Client: The target is a bacterial AtuA-like ferredoxin-fold domain-containing protein.

Target sequence: MSKILLRELAHARSGDKGNTVNIGLFPYRAEHYELLKEQVTAERVKEHFAGLVEGEVARYEVPNINAFNFVLRGALNGGASRSLRSDNLGKCFGAAILRMQVEFEGN

Starting minibinder: DDDMSEEAAKEFNKFLDEYFEKQLEKLKEAGDEEKYYEVLKLEAIWLTYIQVKGKPVTYKSFLELIKDEEGLEIYKELKKAVEEYVKNN

The two are predicted to dock like this:
């Protein structure tokens, strides 16, 4: 097992509506869906965004399109940093989640 | 898919956006947390499709996308709203 960046296995896109951010995460290969399900938990995503997300992080599985959605509530409203434009910051969350590390054996 | 133009699909997705916004607001004001989170889940699934595919859902692709959620209490209400939209547009 080696640690690799999530971007090596998956693509992500995000958007925002009010103070909520939605991050779609989807593996390049369907066979990695289960690895992502096991390792990219809502708890780890909340820790990854600590200081930017004050509220809850929920993960929804969308297996019929081999994807996950993370709903991040209370992003940046009165937290450790301020958002000048939520649409700009909302789009950055997709890039930022891909910096997470996962354990990958398929080296 | 099928026979829905890209312009028609964009209008359908505008309808979905407005529908989800109104339902979430209504349920939050009513304090119905269970239904609120069910609607939030369906909205997240819809947005995931857009994020994955880079294009709006059609009527057919949306119903296929959410069919595994038929056990949710609000599923029937959403399906009815979508069917009514299609009949009127």
């Amino acid at each position: 097992m080696s640690k690799i960046l999530l971007r090596e296995l998956a693509h992500a896109r995000s958007g925002d509506k009010g103070n909520t951010v939605n991050i779609g995460l989807f593996p390049y290969r369907a066979e990695h869906y289960e690895l992502l399900k096991e390792q990219v938990t809502a708890e780890r995503v909340k820790e990854h965004f600590a200081g930017l997300v004050e509220g809850e992080v929920a993960r929804y599985e969308v297996p019929n399109i081999n994807a996950f959605n993370f709903v991040l509530r209370g992003a940046l409203n009165g937290g450790a940093s301020r958002s000048l434009r939520s649409d700009n910051l909302g789009k950055c969350f997709g890039a930022a989640i891909l910096r997470m590390q996962v354990e990958f054996e398929g080296n | 898919d099928d026979d829905m133009s890209e312009e028609a699909a964009k209008e359908f997705n505008k309808f979905l956006d407005e529908y989800f916004e109104k339902q979430l607001e209504k349920l939050k004001e009513a304090g119905d947390e269970e239904k609120y989170y069910e609607v939030l889940k369906l909205e997240a699934i819809w947005l995931t499709y857009i994020q994955v595919k880079g294009k709006p859902v059609t009527y057919k692709s949306f119903l296929e996308l959410i069919k595994d959620e038929e056990g949710l209490e609000i599923y029937k209400e959403l399906k009815k709203a979508v069917e009514e939209y299609v009949k009127n547009n």

Consultant: All structures and binding effects discussed here are computed predictions, not measurements.

Client: What do the binder mutations Q51M, V52L, G54Y and D68T do in the first trial?

Consultant: They make binding far less likely, by the model. On binder helix 2, Q51 hydrogen-bonds to the target's N69 and the backbone of its N22 and G24, while V52 rests against target F26. Methionine lacks glutamine's amide, which may matter, but no reliable complex emerges to show it.

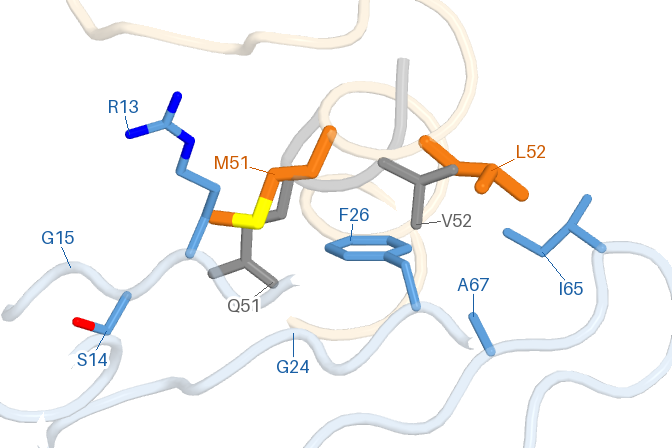
Q51M and V52L near target R13, G24 and F26, with old side chains gray, new ones orange and target residues blue. The close-ups each come from a single predicted structure, whose polar contacts are dashed; the text counts only contacts that most of the models share.

Client: Back on the starting design, what about E29K, Y36F and L40E?

Consultant: This variant is predicted to bind far more tightly and becomes the running best. L40, on helix 2, only grazes target Y60 and V71. Glutamate packs against both, hydrogen-bonds to Y60 and forms a salt bridge with target R73. That pairing plausibly helps, as neither K29 nor F36 makes steady contact, though the mutations are not separated.

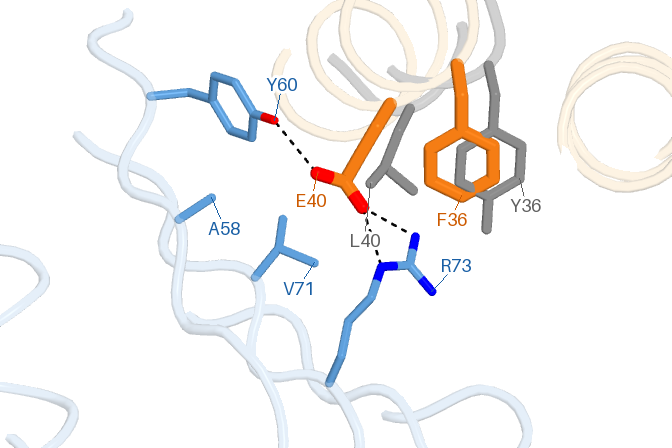
L40E and Y36F beside target Y60, V71 and R73.

Client: And adding A44H, T48S, Y49L and L65K?

Consultant: Binding becomes much less likely, and the model cannot place the binder reliably. In the running best, A44 sits against target Y60 and N69, while T48 and L65 both meet target I65. Histidine may crowd the first site, and serine and lysine may cover the hydrophobic second site poorly.

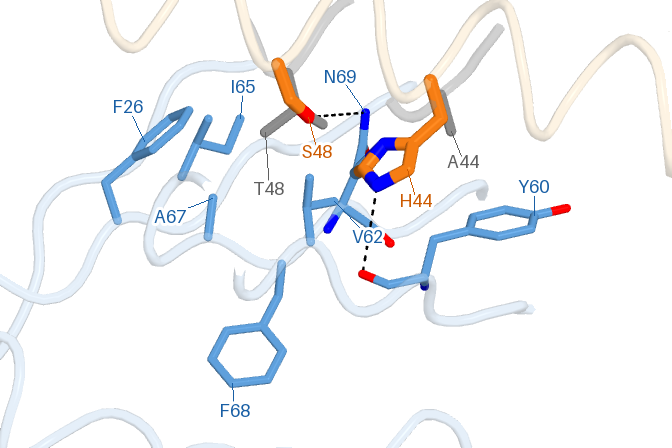
A44H and T48S among target Y60, V62, I65 and N69.

Client: How do F36L, E40Q and L47R fare?

Consultant: The design is predicted to bind more weakly. Neutral Q40 loses the salt bridge and only brushes target Y60 and R73. Arginine replaces a leucine packed against target N22, bringing positive charge near target K17. Both changes in charge could contribute.

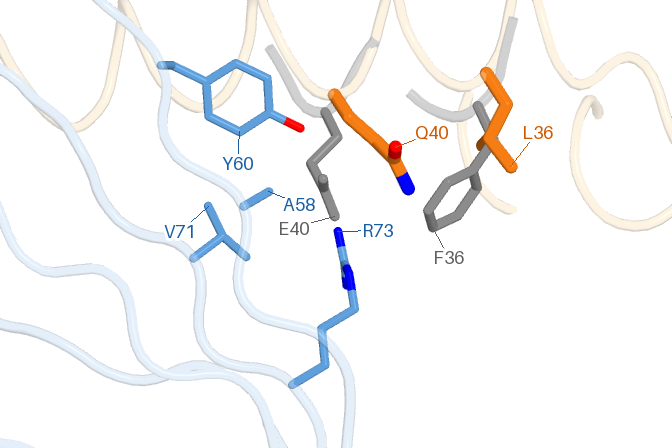
E40Q and F36L near target Y60 and R73.

Client: What happens with E40R, I45F and T48Y?

Consultant: By the model, binding is far less likely, with no dependable arrangement. Arginine would face the like charge of target R73. I45 and T48 already lie against target V62, so aromatic rings may not fit between the helix and the target's sheet.

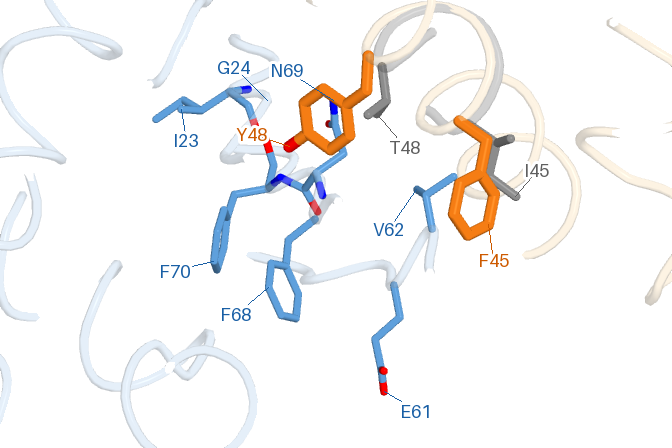
T48Y and I45F, overlaid on the earlier design's pose, near target V62 and N69.

Client: What about E33K, Q51L, V52G and L63M?

Consultant: These are predicted to bind more tightly, and all four enter the running best. L51 gives up glutamine's hydrogen bonds and packs against target R13 and S14, while G52 scarcely reaches target F26. T48 now meets F26, and A44 gains a backbone hydrogen bond to target N69, so helix 2 may settle better on the sheet. K33 and M63 make no lasting contact.

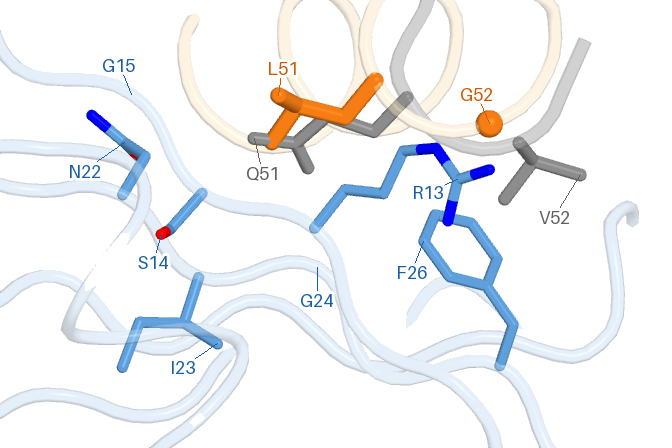
Q51L and V52G beside target R13, S14 and F26.

Client: From there, how do E25K, K29E, A44S and L51F do?

Consultant: The variant is expected to bind much more weakly, which the contacts do not explain. S44 keeps alanine's interactions, F51 adds packing against target N22 and F26, and binder positions 25 and 29 stay off the interface. More contact need not mean a better design.

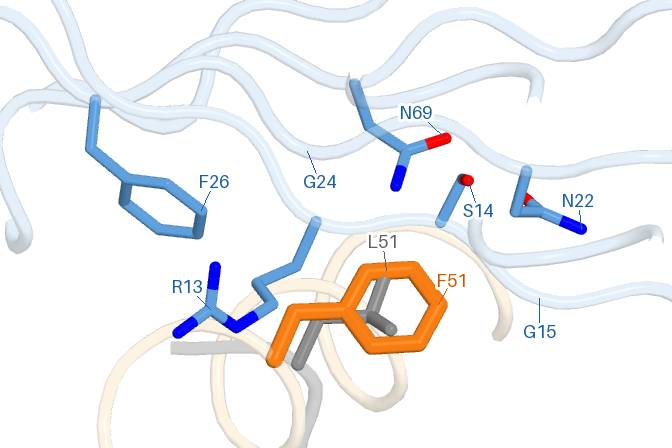
L51F among target R13, S14, N22 and F26.

Client: And E40L, K41Y and L51Q?

Consultant: The model finds binding far less likely and settles on no clear complex. Leucine cannot pair with target R73, and tyrosine changes the side chain that K41 lays against target Y60. L40 and Q51 both allow a modelled complex in the starting design, so their surroundings probably matter.

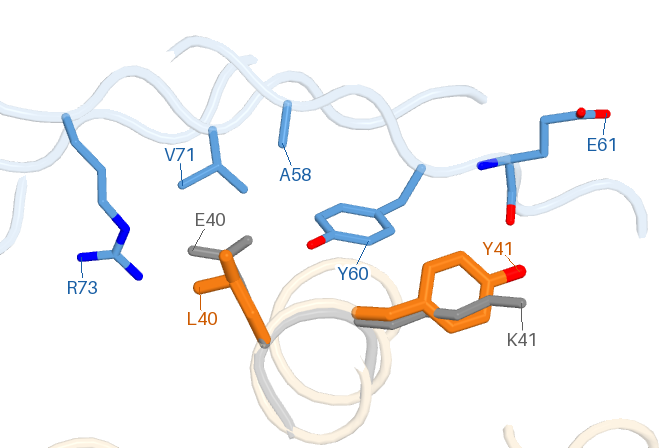
E40L and K41Y, placed on the earlier design's pose, near target Y60 and R73.

Client: What comes of D17N, F36L and E43R?

Consultant: This design is predicted to bind far more weakly. Binder D17 and E43 both lose their salt bridges to target K17, although binder E21 picks one up. The packing of F36 against target R73 also goes, as do E40's contact with target V71 and A44's bond to target N69. Removing negative charge around the target's lysine is a plausible cause.

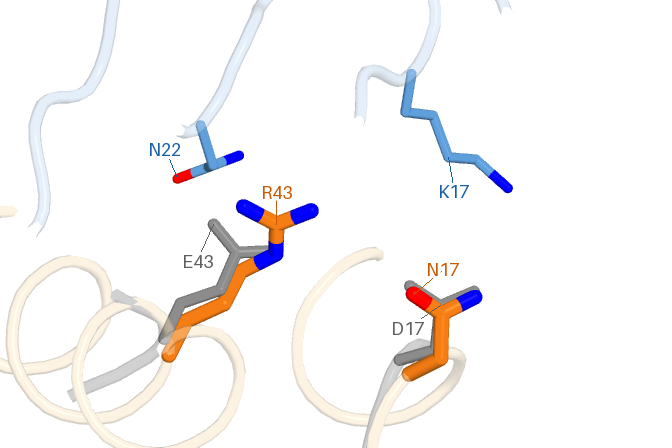
E43R and D17N near target K17 and N22.

Client: Suppose the mutations are E40V, A44I, L51A and D68N.

Consultant: Then binding is much less likely, by the model, and the binder's position is uncertain. Valine cannot make E40's polar bonds, branched isoleucine may overfill A44's place, and alanine offers less surface to target R13 and S14.

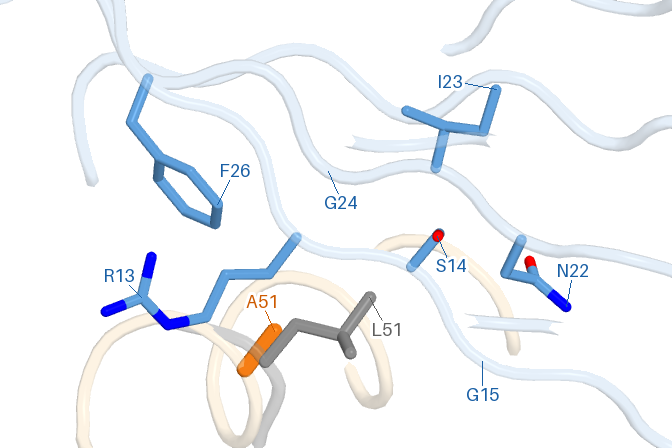
L51A, set on the earlier design's pose, near target R13 and S14.

Client: How about Y37F, E40W, T48V and L65T?

Consultant: Predicted binding is far less likely, with no trustworthy structure. The mutations remove the groups through which Y37, E40 and T48 hydrogen-bond to target E56, Y60 and N69, respectively. Valine keeps threonine's shape without its hydroxyl, but its share of the loss is unknown.

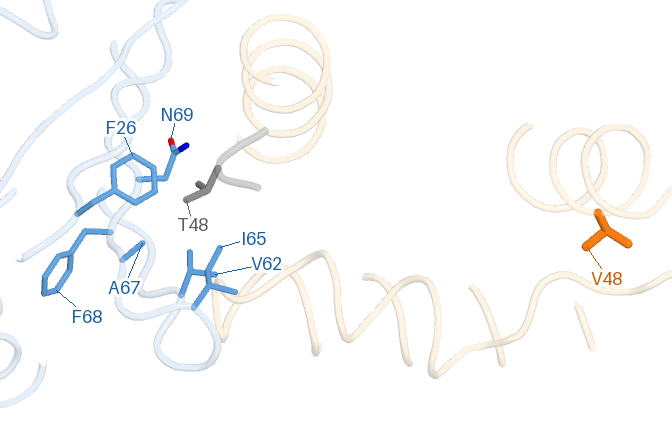
T48V, overlaid on the earlier design's pose, beside target V62, I65 and N69.

Client: What do D17T, Y37W, E40K and L51K give?

Consultant: A design much less likely to bind, by the model, which finds no convincing fit. The lysines would approach target R73 and R13, while threonine removes an acidic partner of target K17. Charge mismatch is a reasonable inference.

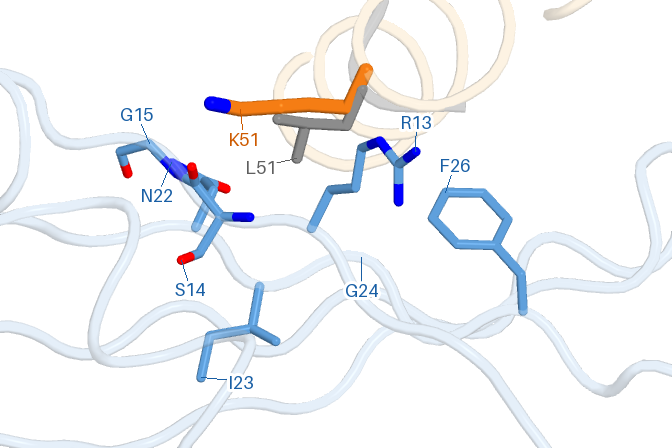
L51K, placed on the earlier design's pose, near target R13 and S14.

Client: And the trial with Y37K, E38Q and V82A?

Consultant: It is predicted to bind more tightly, so this is the new running best. K37 loses tyrosine's hydrogen bond to target E56 and only skims target Y60, while Q38 and A82 have no steady target partners. Binder E21 replaces E43 in pairing with target K17. These contacts leave the gain unexplained.

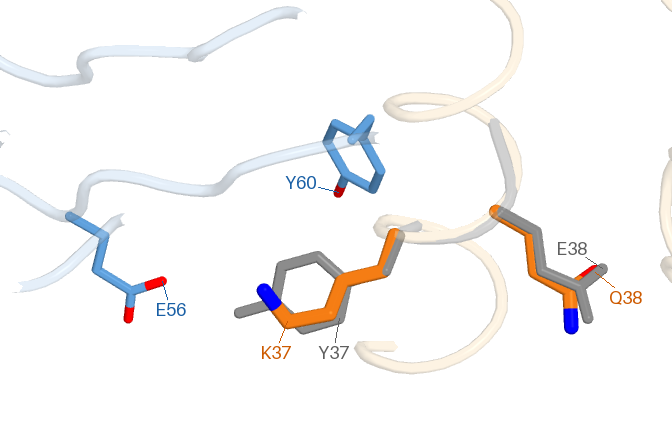
Y37K and E38Q with target E56 and Y60.

Client: On that design, what about L24D, T48E and L65N?

Consultant: The model makes binding far less likely and gives no reliable placement. T48 nestles among target F26, V62 and I65, where burying a charge is probably costly. Asparagine would also put a polar group where L65, on helix 3, covers target I65.

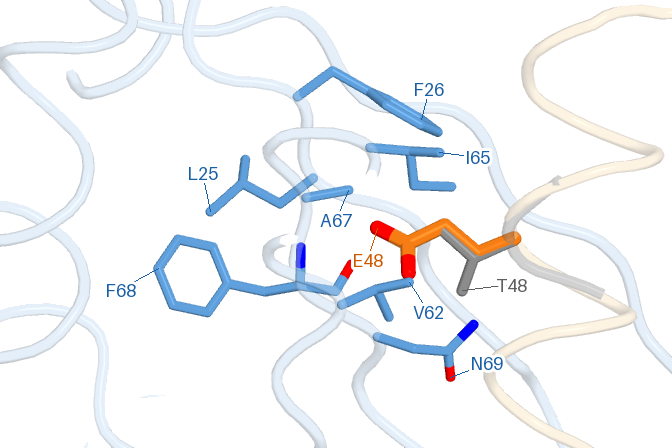
T48E, set on the earlier design's pose, among target F26, V62 and I65.

Client: How do I50V, K53Q and V57I compare?

Consultant: Predicted binding is about the same, and the running best stays. None of these positions steadily touches the target before or after, which fits that result.

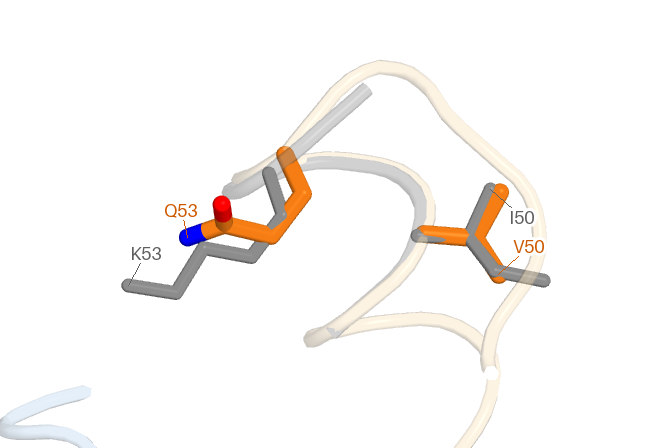
I50V and K53Q, with no target residue close enough to draw.

Client: What follows from F36Y, E40K and K41S?

Consultant: Binding is far less likely, by the model, with no well-defined complex. Lysine reverses the charge facing target R73, and serine may be too short to replace K41 against target Y60.

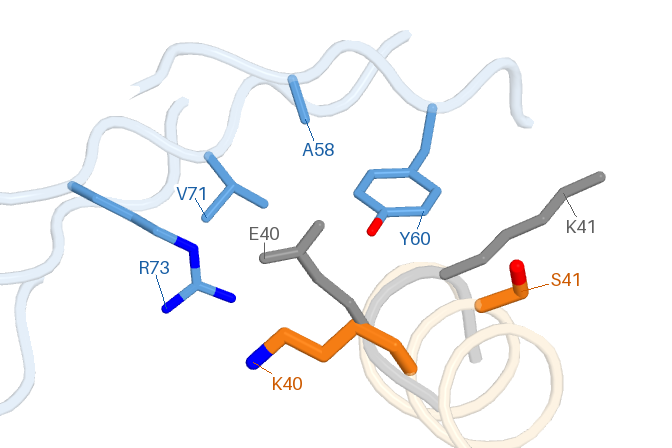
E40K and K41S near target Y60, V71 and R73.

Client: And D17I, E40D and Y49R?

Consultant: The variant is predicted to bind much more weakly. Aspartate keeps the bonds to target Y60 and R73 but, one carbon shorter, no longer packs against target V71. Isoleucine loses the salt bridge to target K17, and R49, like the tyrosine, just grazes target I65. Lost reach and altered charge could both matter.

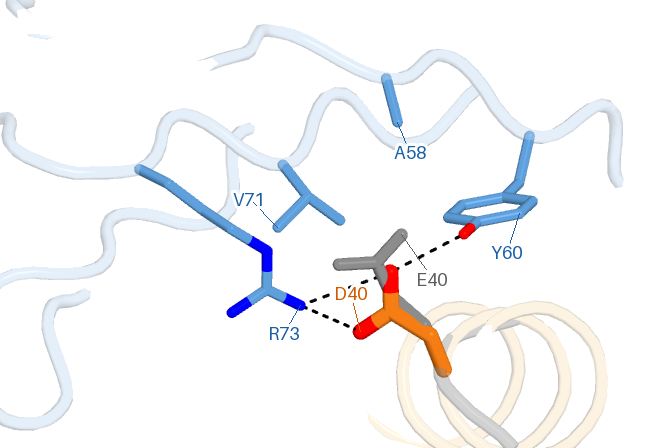
E40D beside target Y60, V71 and R73.

Client: What about A30K, F36Y and V57I?

Consultant: Predicted binding is essentially unchanged, so they are not kept. Y36 hydrogen-bonds to target R73 where phenylalanine packs against it, suggesting that either ring serves. L51 gains contact with target N22, while K30 and I57 make no steady contact.

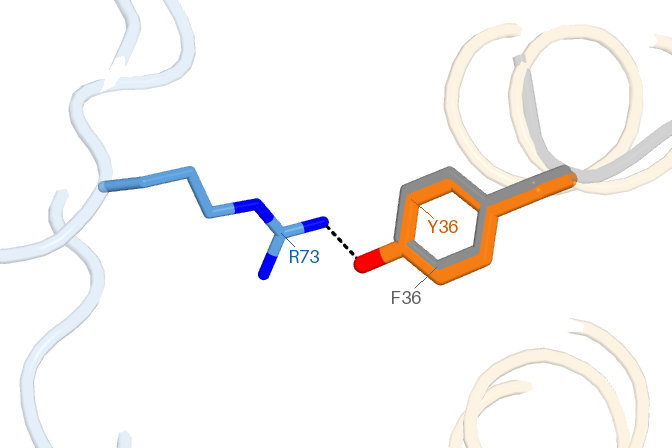
F36Y beside target R73.

Client: Which design is best overall?

Consultant: The one carrying E29K, Y36F and L40E, then E33K, Q51L, V52G and L63M, then Y37K, E38Q and V82A. It is predicted to bind far more tightly than the start, with a confidently modelled interface.

Final sequence: DDDMSEEAAKEFNKFLDEYFEKQLEKLKKAGDKEKFKQVEKLEAIWLTYILGKGKPVTYKSFMELIKDEEGLEIYKELKKAAEEYVKNN

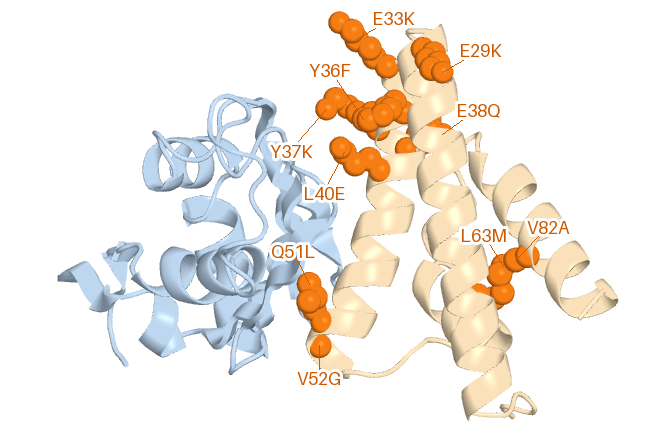
The final complex, with the target pale blue, the binder pale orange and side chains that differ from the start as orange spheres.

Client: So what does this target want from a binder?

Consultant: The predictions favor a helix lying across the target's sheet, though mutations come in groups, so each preference is an inference. At binder position 40 they favor glutamate, which reaches target Y60, V71 and R73 together. It is flanked by an aromatic ring at 36 and by K41, and acids at binder positions 17 and 21 pair with target K17.

In the middle, they favor small A44 against target Y60 and N69, and T48, which combines hydrophobic packing with a hydrogen bond to N69. The binder's aliphatic I45, L47, L51 and L65 cover target V62, N22, R13 and I65, respectively.

The predictions argue against positive charge facing target K17, R73 or R13, bulky side chains at binder positions 44 and 48, and polar replacements for L65.